# A nanobody against a DUF6966 domain-containing protein

The surface this nanobody covers is mostly helical, with a short loop alongside, and it mixes hydrophobic side chains with polar and charged ones. It belongs to a DUF6966 domain-containing protein from Burkholderiales.

Target sequence: MKSTELILQQLITLLEKSEETNWSVSLRSLMLALNQCANDSERNYVRSQLKRIFGGMGSFSDLVLYKNARVLVVENNQLETLRRALYESLK

Starting nanobody: QWQLVESGGGLVQAGGSLRLSCTASGFTFSSNVLGWYRQTAGNEREWVAFIWPGNLSFYADSVKGRFTISRDNAKNTVYLQMNSLKPEDTAVYYCAAINLGGSFVSWGQGTPVTVSS

Predicted complex (target, then binder):
Amino acid sequence: MKSTELILQQLITLLEKSEETNWSVSLRSLMLALNQCANDSERNYVRSQLKRIFGGMGSFSDLVLYKNARVLVVENNQLETLRRALYESLK
Amino acid sequence: QWQLVESGGGLVQAGGSLRLSCTASGFTFSSNVLGWYRQTAGNEREWVAFIWPGNLSFYADSVKGRFTISRDNAKNTVYLQMNSLKPEDTAVYYCAAINLGGSFVSWGQGTPVTVSS
């Protein structure tokens, strides 16, 4: 099973390649915080913020990748795989 | 209407200091991650620093020990104190407010910083 940080890096790469700027910046802020935690308390705080991205309408769970008004089929399959892995890594 | 306005940029000699400010209008910072990015011509924006709610802060390796990010929630303002400036720090500096509960990032217009050797 991949670490949360490794999954985040793969998601960021996919999102940047797919021109999804806001989510890539948001996930980068979380990954950088997770990589630099000094103790378990800081790590748990960052992980709790990560869990929040899956909540509600318009959340990360609902994201679909497009380019030039077309759904990016391959990239969305990759997104679903990585998104599920991220969710599982936070349990 | 949401706006972020940066200020404090300018021309400074290498080894000098500048303090950048970024003030929000139309929203409050309290639940946002605040950040500074910088950009040179022809390049993508480069991350500089983040400050999280509760004042947990992070820095790019290239600025660690020289730059300090801080926030004043009462003034709706985030600061970047830049010390021991180098010519490599020359860039347009952008403030960012990141809403982790939503999918959006708000950006300022940028404030130019030039560090002469």
């Amino acid at each position: 099973m991949k670490s949360t940080e490794l999954i985040l890096q793969q998601l960021i790469t996919l999102l940047e390649k797919s021109e999804e700027t806001n989510w890539s910046v948001s996930l980068r802020s979380l990954m950088l915080a997770l990589n630099q935690c000094a103790n378990d308390s800081e790590r748990n705080y960052v992980r709790s913020q990560l869990k929040r991205i899956f909540g509600g309408m318009g959340s990360f769970s609902d994201l679909v990748l497009y380019k030039n008004a077309r759904v990016l089929v391959v990239e969305n399959n990759q997104l679903e795989t990585l998104r599920r892995a991220l969710y599982e890594s936070l349990k | 209407q949401w706006q972020l306005v940066e200020s404090g940029g300018g021309l400074v000699q290498a080894g000098g200091s500048l303090r950048l400010s970024c003030t929000a209008s139309g929203f409050t910072f309290s639940s946002n991650v605040l950040g500074w990015y910088r950009q040179t011509a022809g390049n993508e924006r480069e991350w500089v620093a983040f400050i999280w709610p509760g004042n947990l802060s992070f820095y790019a390796d290239s600025v660690k020990g020289r730059f300090t990010i801080s926030r004043d929630n009462a003034k709706n303002t985030v600061y970047l104190q830049m010390n021991s400036l180098k010519p490599e720090d020359t860039a347009v500096y952008y403030c960012a407010a990141i809403n982790l509960g939503g999918s959006f990032v708000s950006w300022g217009q940028g404030t130019p910083v030039t560090v002469s050797s």

Residues are numbered sequentially along each chain, not by an antibody scheme. The starting binder meets the target mainly through its CDR2 and CDR3 loops, helped by framework residue Trp47. Each candidate is made from the best design so far, called the parent, and compared with it. All structures and binding effects here are computed rather than measured.

## CDR2 and CDR3 against the helices

Does swapping Trp52 to Phe leave the binder's affinity intact?

Prediction: Affinity actually increases, by a large margin. In CDR2, Trp52 lies against target Leu30, Ala33, Tyr45, Val46 and Gln49, and Phe keeps all but Val46. Binder Pro53 also gains contact with target Gln49, and binder Ser31 gains a backbone hydrogen bond to target Arg52. The smaller ring may let the neighbouring loops settle closer. This candidate becomes the parent.

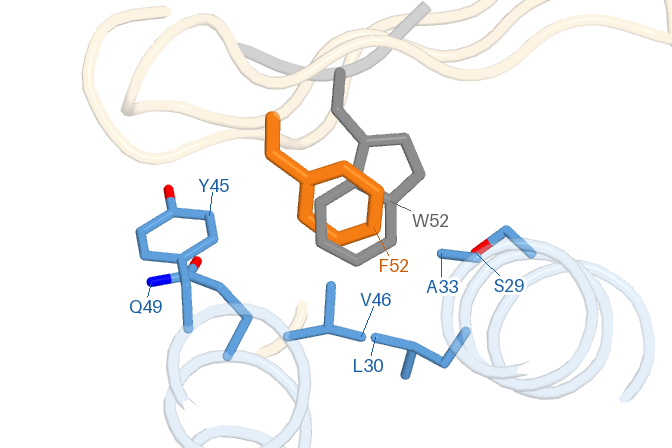
Trp52 to Phe, with the old side chain gray, the new one orange, and target residues including Leu30, Ala33 and Tyr45 blue. Each close-up shows one of several predicted models, with close polar atoms joined by dashes; some don't hold up in repeat predictions, and the text doesn't count them.

In what direction, if any, would Leu100 to Tyr move binding?

Prediction: Downward. In CDR3, Leu100 rests on target Leu30, Gln49 and Ile53. Tyr keeps Ile53 and reaches target Arg52 but leaves the other two, and binder Pro53 also loses Gln49. The long, flat ring seems to fit here less well than a branched aliphatic chain, so Leu stays.

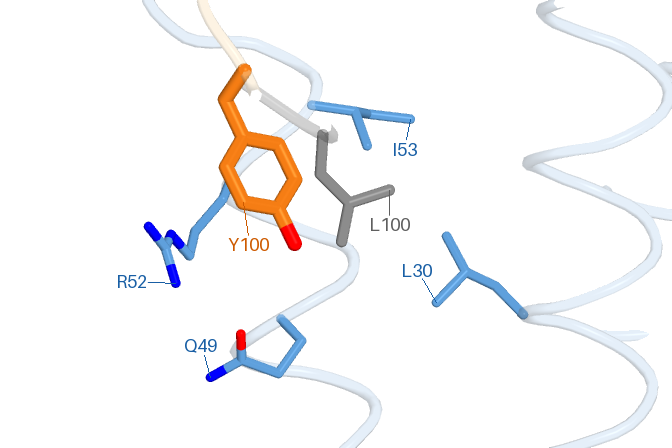
Leu100 to Tyr beside target Leu30, Gln49, Arg52 and Ile53.

Is Phe50 to Tyr, together with Gly102 to Asn, an upgrade over the parent?

Prediction: Yes, it's an upgrade. Either ring at position 50 sits against target Ser29. Gly102 only grazes target Gly58, while Asn also brushes target Trp23. These small differences do not explain the gain, and neither swap can be credited alone. Both are carried forward.

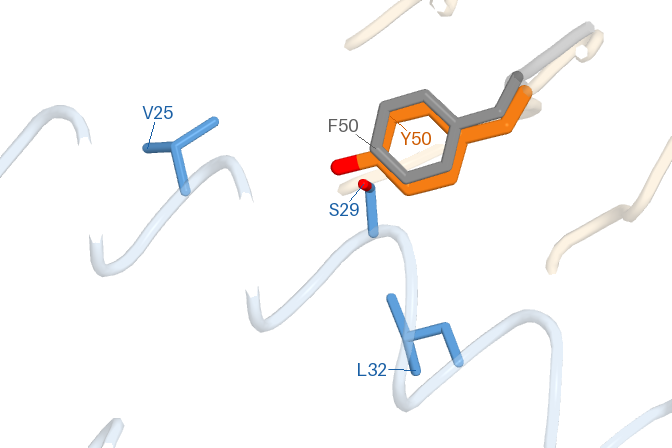
Phe50 to Tyr with target Val25, Ser29 and Leu32.

Does Ser103 to Gly compromise recognition of the target?

Prediction: No, recognition improves. In CDR3, Ser103 makes a backbone hydrogen bond to target Asn22 and leans on target Trp23, whereas Gly only skims those two and target Ser26. Since contact becomes lighter, the benefit may come from relieved crowding or from glycine's wider range of backbone angles. Gly103 joins the parent.

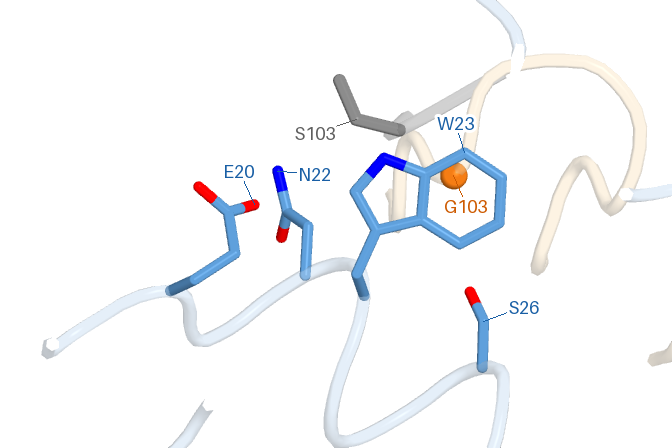
Ser103 to Gly near target Asn22, Trp23 and Ser26.

## Along CDR2 and across to CDR3

Is Asn55 to Gly deleterious to binding?

Prediction: No, it is about neutral. Neither residue at this CDR2 position keeps a steady hold on the target, which probably explains why removing the amide matters so little. The parent keeps Asn55.

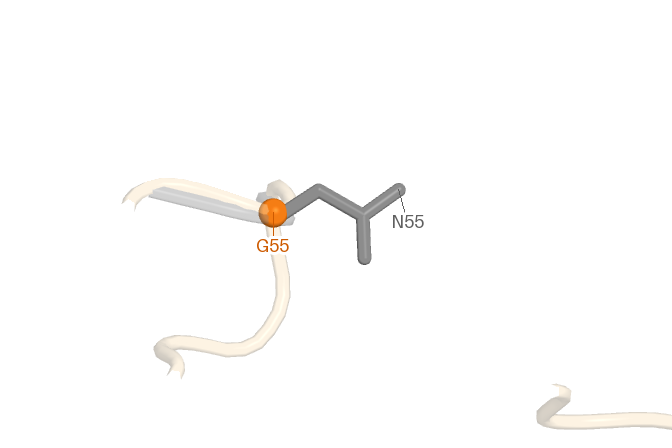
Asn55 to Gly, with no target residue near enough to draw.

Is the candidate with Phe52 to Lys and Pro53 to Gln worse at binding than the parent?

Prediction: Yes, it is far worse. In the parent, Phe52 nestles among target Leu30, Ala33, Tyr45 and Gln49, and binder Pro53 also meets Gln49. The candidate cannot be placed reliably on the target, so its contacts are unknown. Burying a charge in a largely hydrophobic patch could be costly, as could losing proline's rigidity. Neither swap is kept.

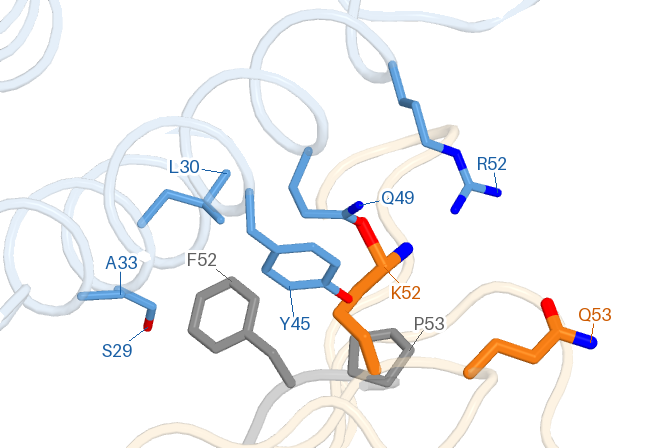
Phe52 to Lys and Pro53 to Gln, with target Leu30, Ala33, Tyr45 and Gln49.

Do Phe58 to Ile and Leu100 to Ile leave affinity intact?

Prediction: Yes, affinity is essentially intact. Binder position 58 keeps target Ala33 and Gln36 while trading Val46 for Leu32. In this parent, Leu100 touches target Leu30, Gln49 and Arg52, and Ile drops Gln49. Binder Phe52 and Pro53 lose Gln49 too, though Phe52 picks up target Ser29. Both replacements remain hydrophobic, and gains may offset losses. The parent is unchanged.

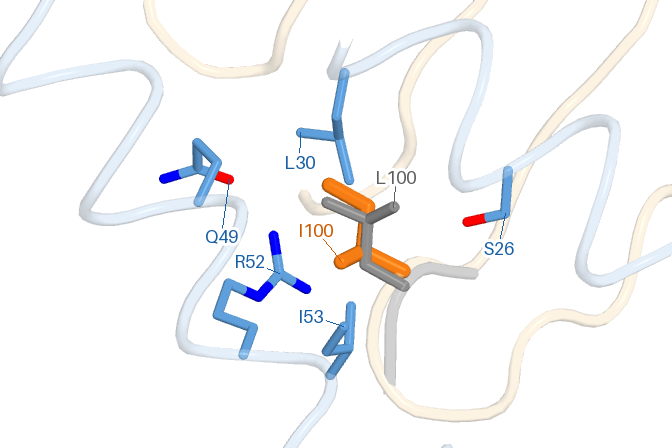
Leu100 to Ile among target Leu30, Gln49 and Arg52.

## The tip of CDR3

Which way, if any, would Asn102 to Ser with Phe104 to Gly move binding?

Prediction: Neither way; it stays about put. Asn102 lightly touches target Trp23, Gly58 and Ser59, and Ser still brushes the first two. Position 104 only grazes target Asn22 with or without its ring, suggesting that the ring adds little to the interface. The swaps are set aside.

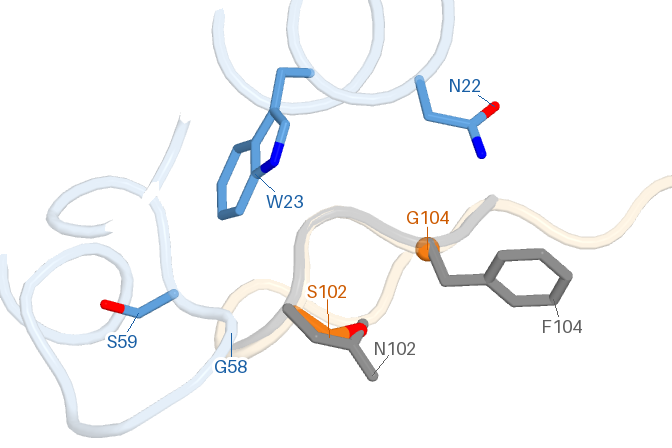
Asn102 to Ser and Phe104 to Gly, near target Asn22, Trp23, Gly58 and Ser59.

Is Gly103 to Ile an upgrade for binding?

Prediction: No, it's a large downgrade. Where Gly skims target Asn22, Trp23 and Ser26, Ile presses against the latter two, and binder Ile98 loses its contact with target Val25. A bulky, branched residue may force the loop out of its preferred shape. Gly103 stays.

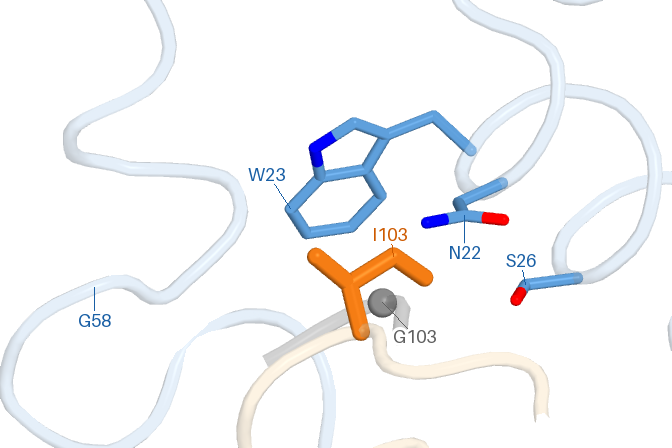
Gly103 to Ile beside target Asn22, Trp23 and Ser26.

Does Asn102 to Ser, on its own, compromise recognition?

Prediction: No, recognition is essentially unaffected. Ser keeps the faint contacts with target Trp23 and Gly58 and drops the one with Ser59. Binder Gly103 gains a backbone hydrogen bond to target Ser26, without evident benefit. Either small polar residue appears to serve, and the parent retains Asn.

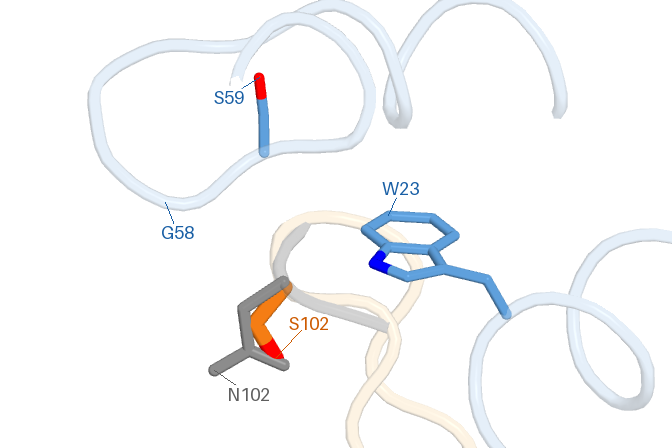
Asn102 to Ser with target Trp23, Gly58 and Ser59.

Is Gly103 to Tyr deleterious to binding?

Prediction: Yes, strongly deleterious. In place of glycine's light touch, Tyr lies against target Trp23, Ser26 and Ile53 and makes a backbone hydrogen bond to Ser26. Binder Val105 adds another to target Asn22. However, binder Ser31 loses its bond to target Arg52, and binder Phe52 and Pro53 both leave target Gln49. The ring may act as a wedge, gaining local contacts while unseating the other loops. It is not kept.

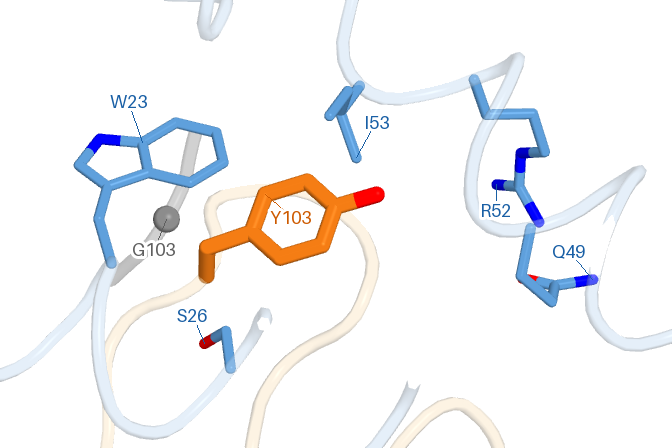
Gly103 to Tyr with target Trp23, Ser26, Gln49, Arg52 and Ile53.

Is the candidate with Leu100 to Thr and Asn102 to Val worse at binding than the parent?

Prediction: Yes, it is worse. Thr keeps target Leu30 and adds Ser26 but gives up Gln49 and Arg52. Val, like Asn, brushes target Trp23 and Gly58, though it misses Ser59. Binder Ser31 loses its bond to target Arg52, and binder Phe52 and Pro53 lose target Gln49. The shorter, more polar Thr is a plausible cause, but Val may contribute. The parent stands.

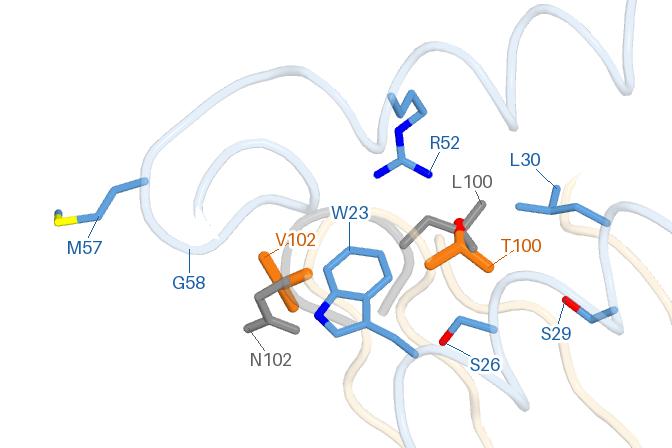
Leu100 to Thr and Asn102 to Val, with target Trp23, Ser26, Leu30 and Arg52.

Do Gly101 to His and Phe104 to Leu leave affinity intact?

Prediction: Yes, affinity is about the same. Gly101 makes glancing contact with target Trp23, Arg52, Gly58 and Ser59, whereas His forms a hydrogen bond to Arg52. Leu104, like Phe, only grazes target Asn22. The new bond may do little more than replace bonds to water. Neither swap is adopted.

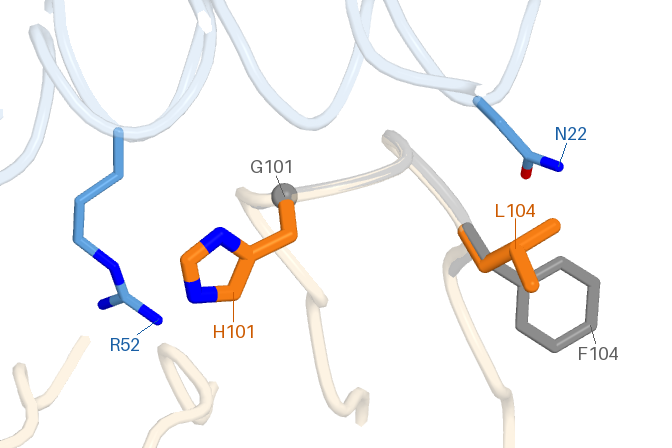
Gly101 to His and Phe104 to Leu, with target Asn22 and Arg52.

In what direction, if any, would Phe104 to Gln move binding?

Prediction: No clear direction; it stays put. Gln has the same marginal contact with target Asn22 as Phe. Together with the candidates carrying Gly or Leu here, this suggests that size and polarity matter little at position 104. Phe remains.

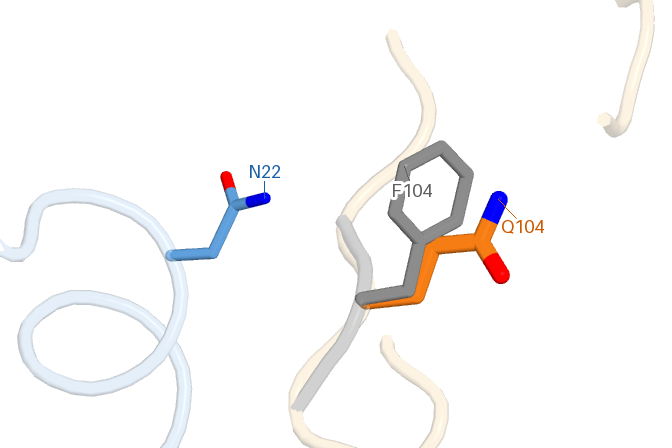
Phe104 to Gln near target Asn22.

## The CDR2 turn beside target Tyr45

Is Gly54 to Asn an upgrade over the parent?

Prediction: No, it's a sideways move. The backbone hydrogen bond to target Tyr45 survives, and Asn also rests against that residue. Meanwhile binder Leu56 loses target Tyr45 and binder Pro53 loses target Gln49, so contact seems merely to be redistributed. Gly54 stays.

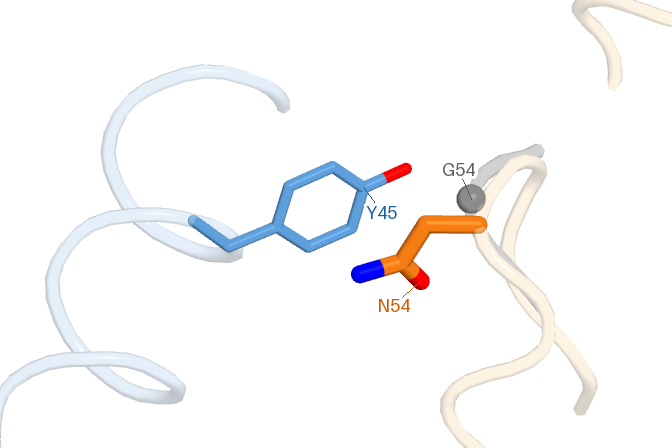
Gly54 to Asn beside target Tyr45.

Do Pro53 to Trp and Gly54 to Phe compromise recognition?

Prediction: Yes, recognition is severely compromised. Position 53 trades its contact with target Gln49 for a backbone hydrogen bond to target Tyr45, while position 54 loses its own bond and scarcely reaches Tyr45. Binder Leu100 leaves target Arg52, although binder Gly103 gains a backbone hydrogen bond to target Ser26. Two large rings may distort a turn shaped by Pro and Gly, but their effects cannot be separated. Both are discarded.

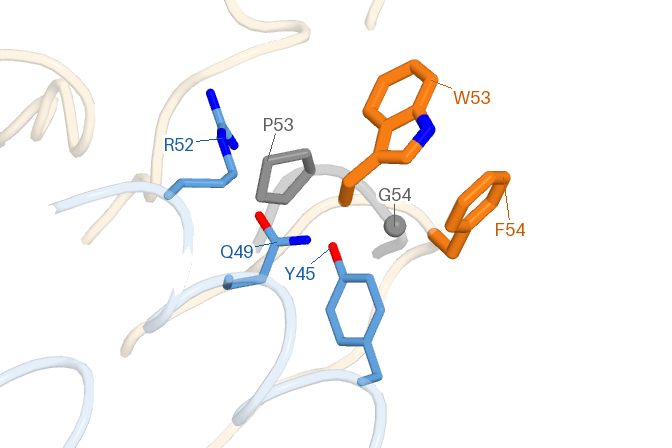
Pro53 to Trp and Gly54 to Phe, with target Tyr45, Gln49 and Arg52.

## The whole interface

The best design carries Phe50 to Tyr, Trp52 to Phe, Gly102 to Asn and Ser103 to Gly. It is predicted to bind far better than the start, and its interface is modelled with confidence.

Final nanobody: QWQLVESGGGLVQAGGSLRLSCTASGFTFSSNVLGWYRQTAGNEREWVAYIFPGNLSFYADSVKGRFTISRDNAKNTVYLQMNSLKPEDTAVYYCAAINLGNGFVSWGQGTPVTVSS

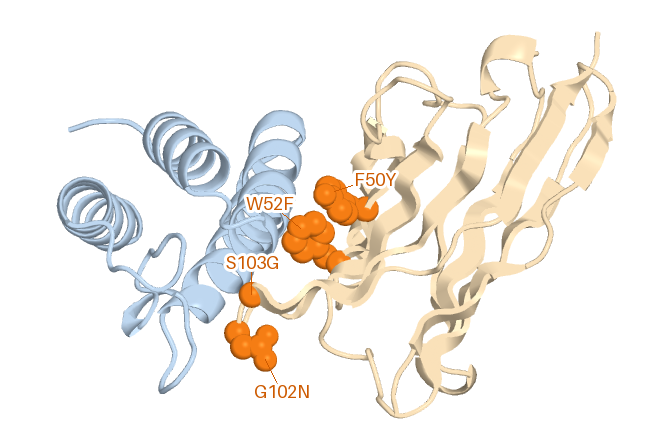
The final complex, target pale blue and binder pale orange, with side chains that differ from the start as orange spheres.

What does this target want from a binder?

The predictions favor a hydrophobic centre of moderate size: binder Phe52 against target Leu30, Ala33, Tyr45 and Gln49, and binder Leu100 against target Leu30, Gln49 and Arg52. Around it, binder Trp47, Tyr50, Leu56, Phe58, Ile98 and Val105 cover the helices, and Ile is tolerated at positions 58 and 100 together. Binder Ser31, Gly54 and Tyr59 make backbone hydrogen bonds to target Arg52, Tyr45 and Gln36, respectively.

In the binder's loops, the predictions favor Gly at 103, a compact turn at 53 and 54, and Tyr50 with Asn102 as a pair. Positions 55 and 104 appear permissive, and 102 accepts Ser. They argue against bulk at 103, Tyr at 100, and the pairs Lys52 with Gln53, Trp53 with Phe54, and Thr100 with Val102. Added local contacts do not ensure better predicted binding, especially when contacts elsewhere are lost.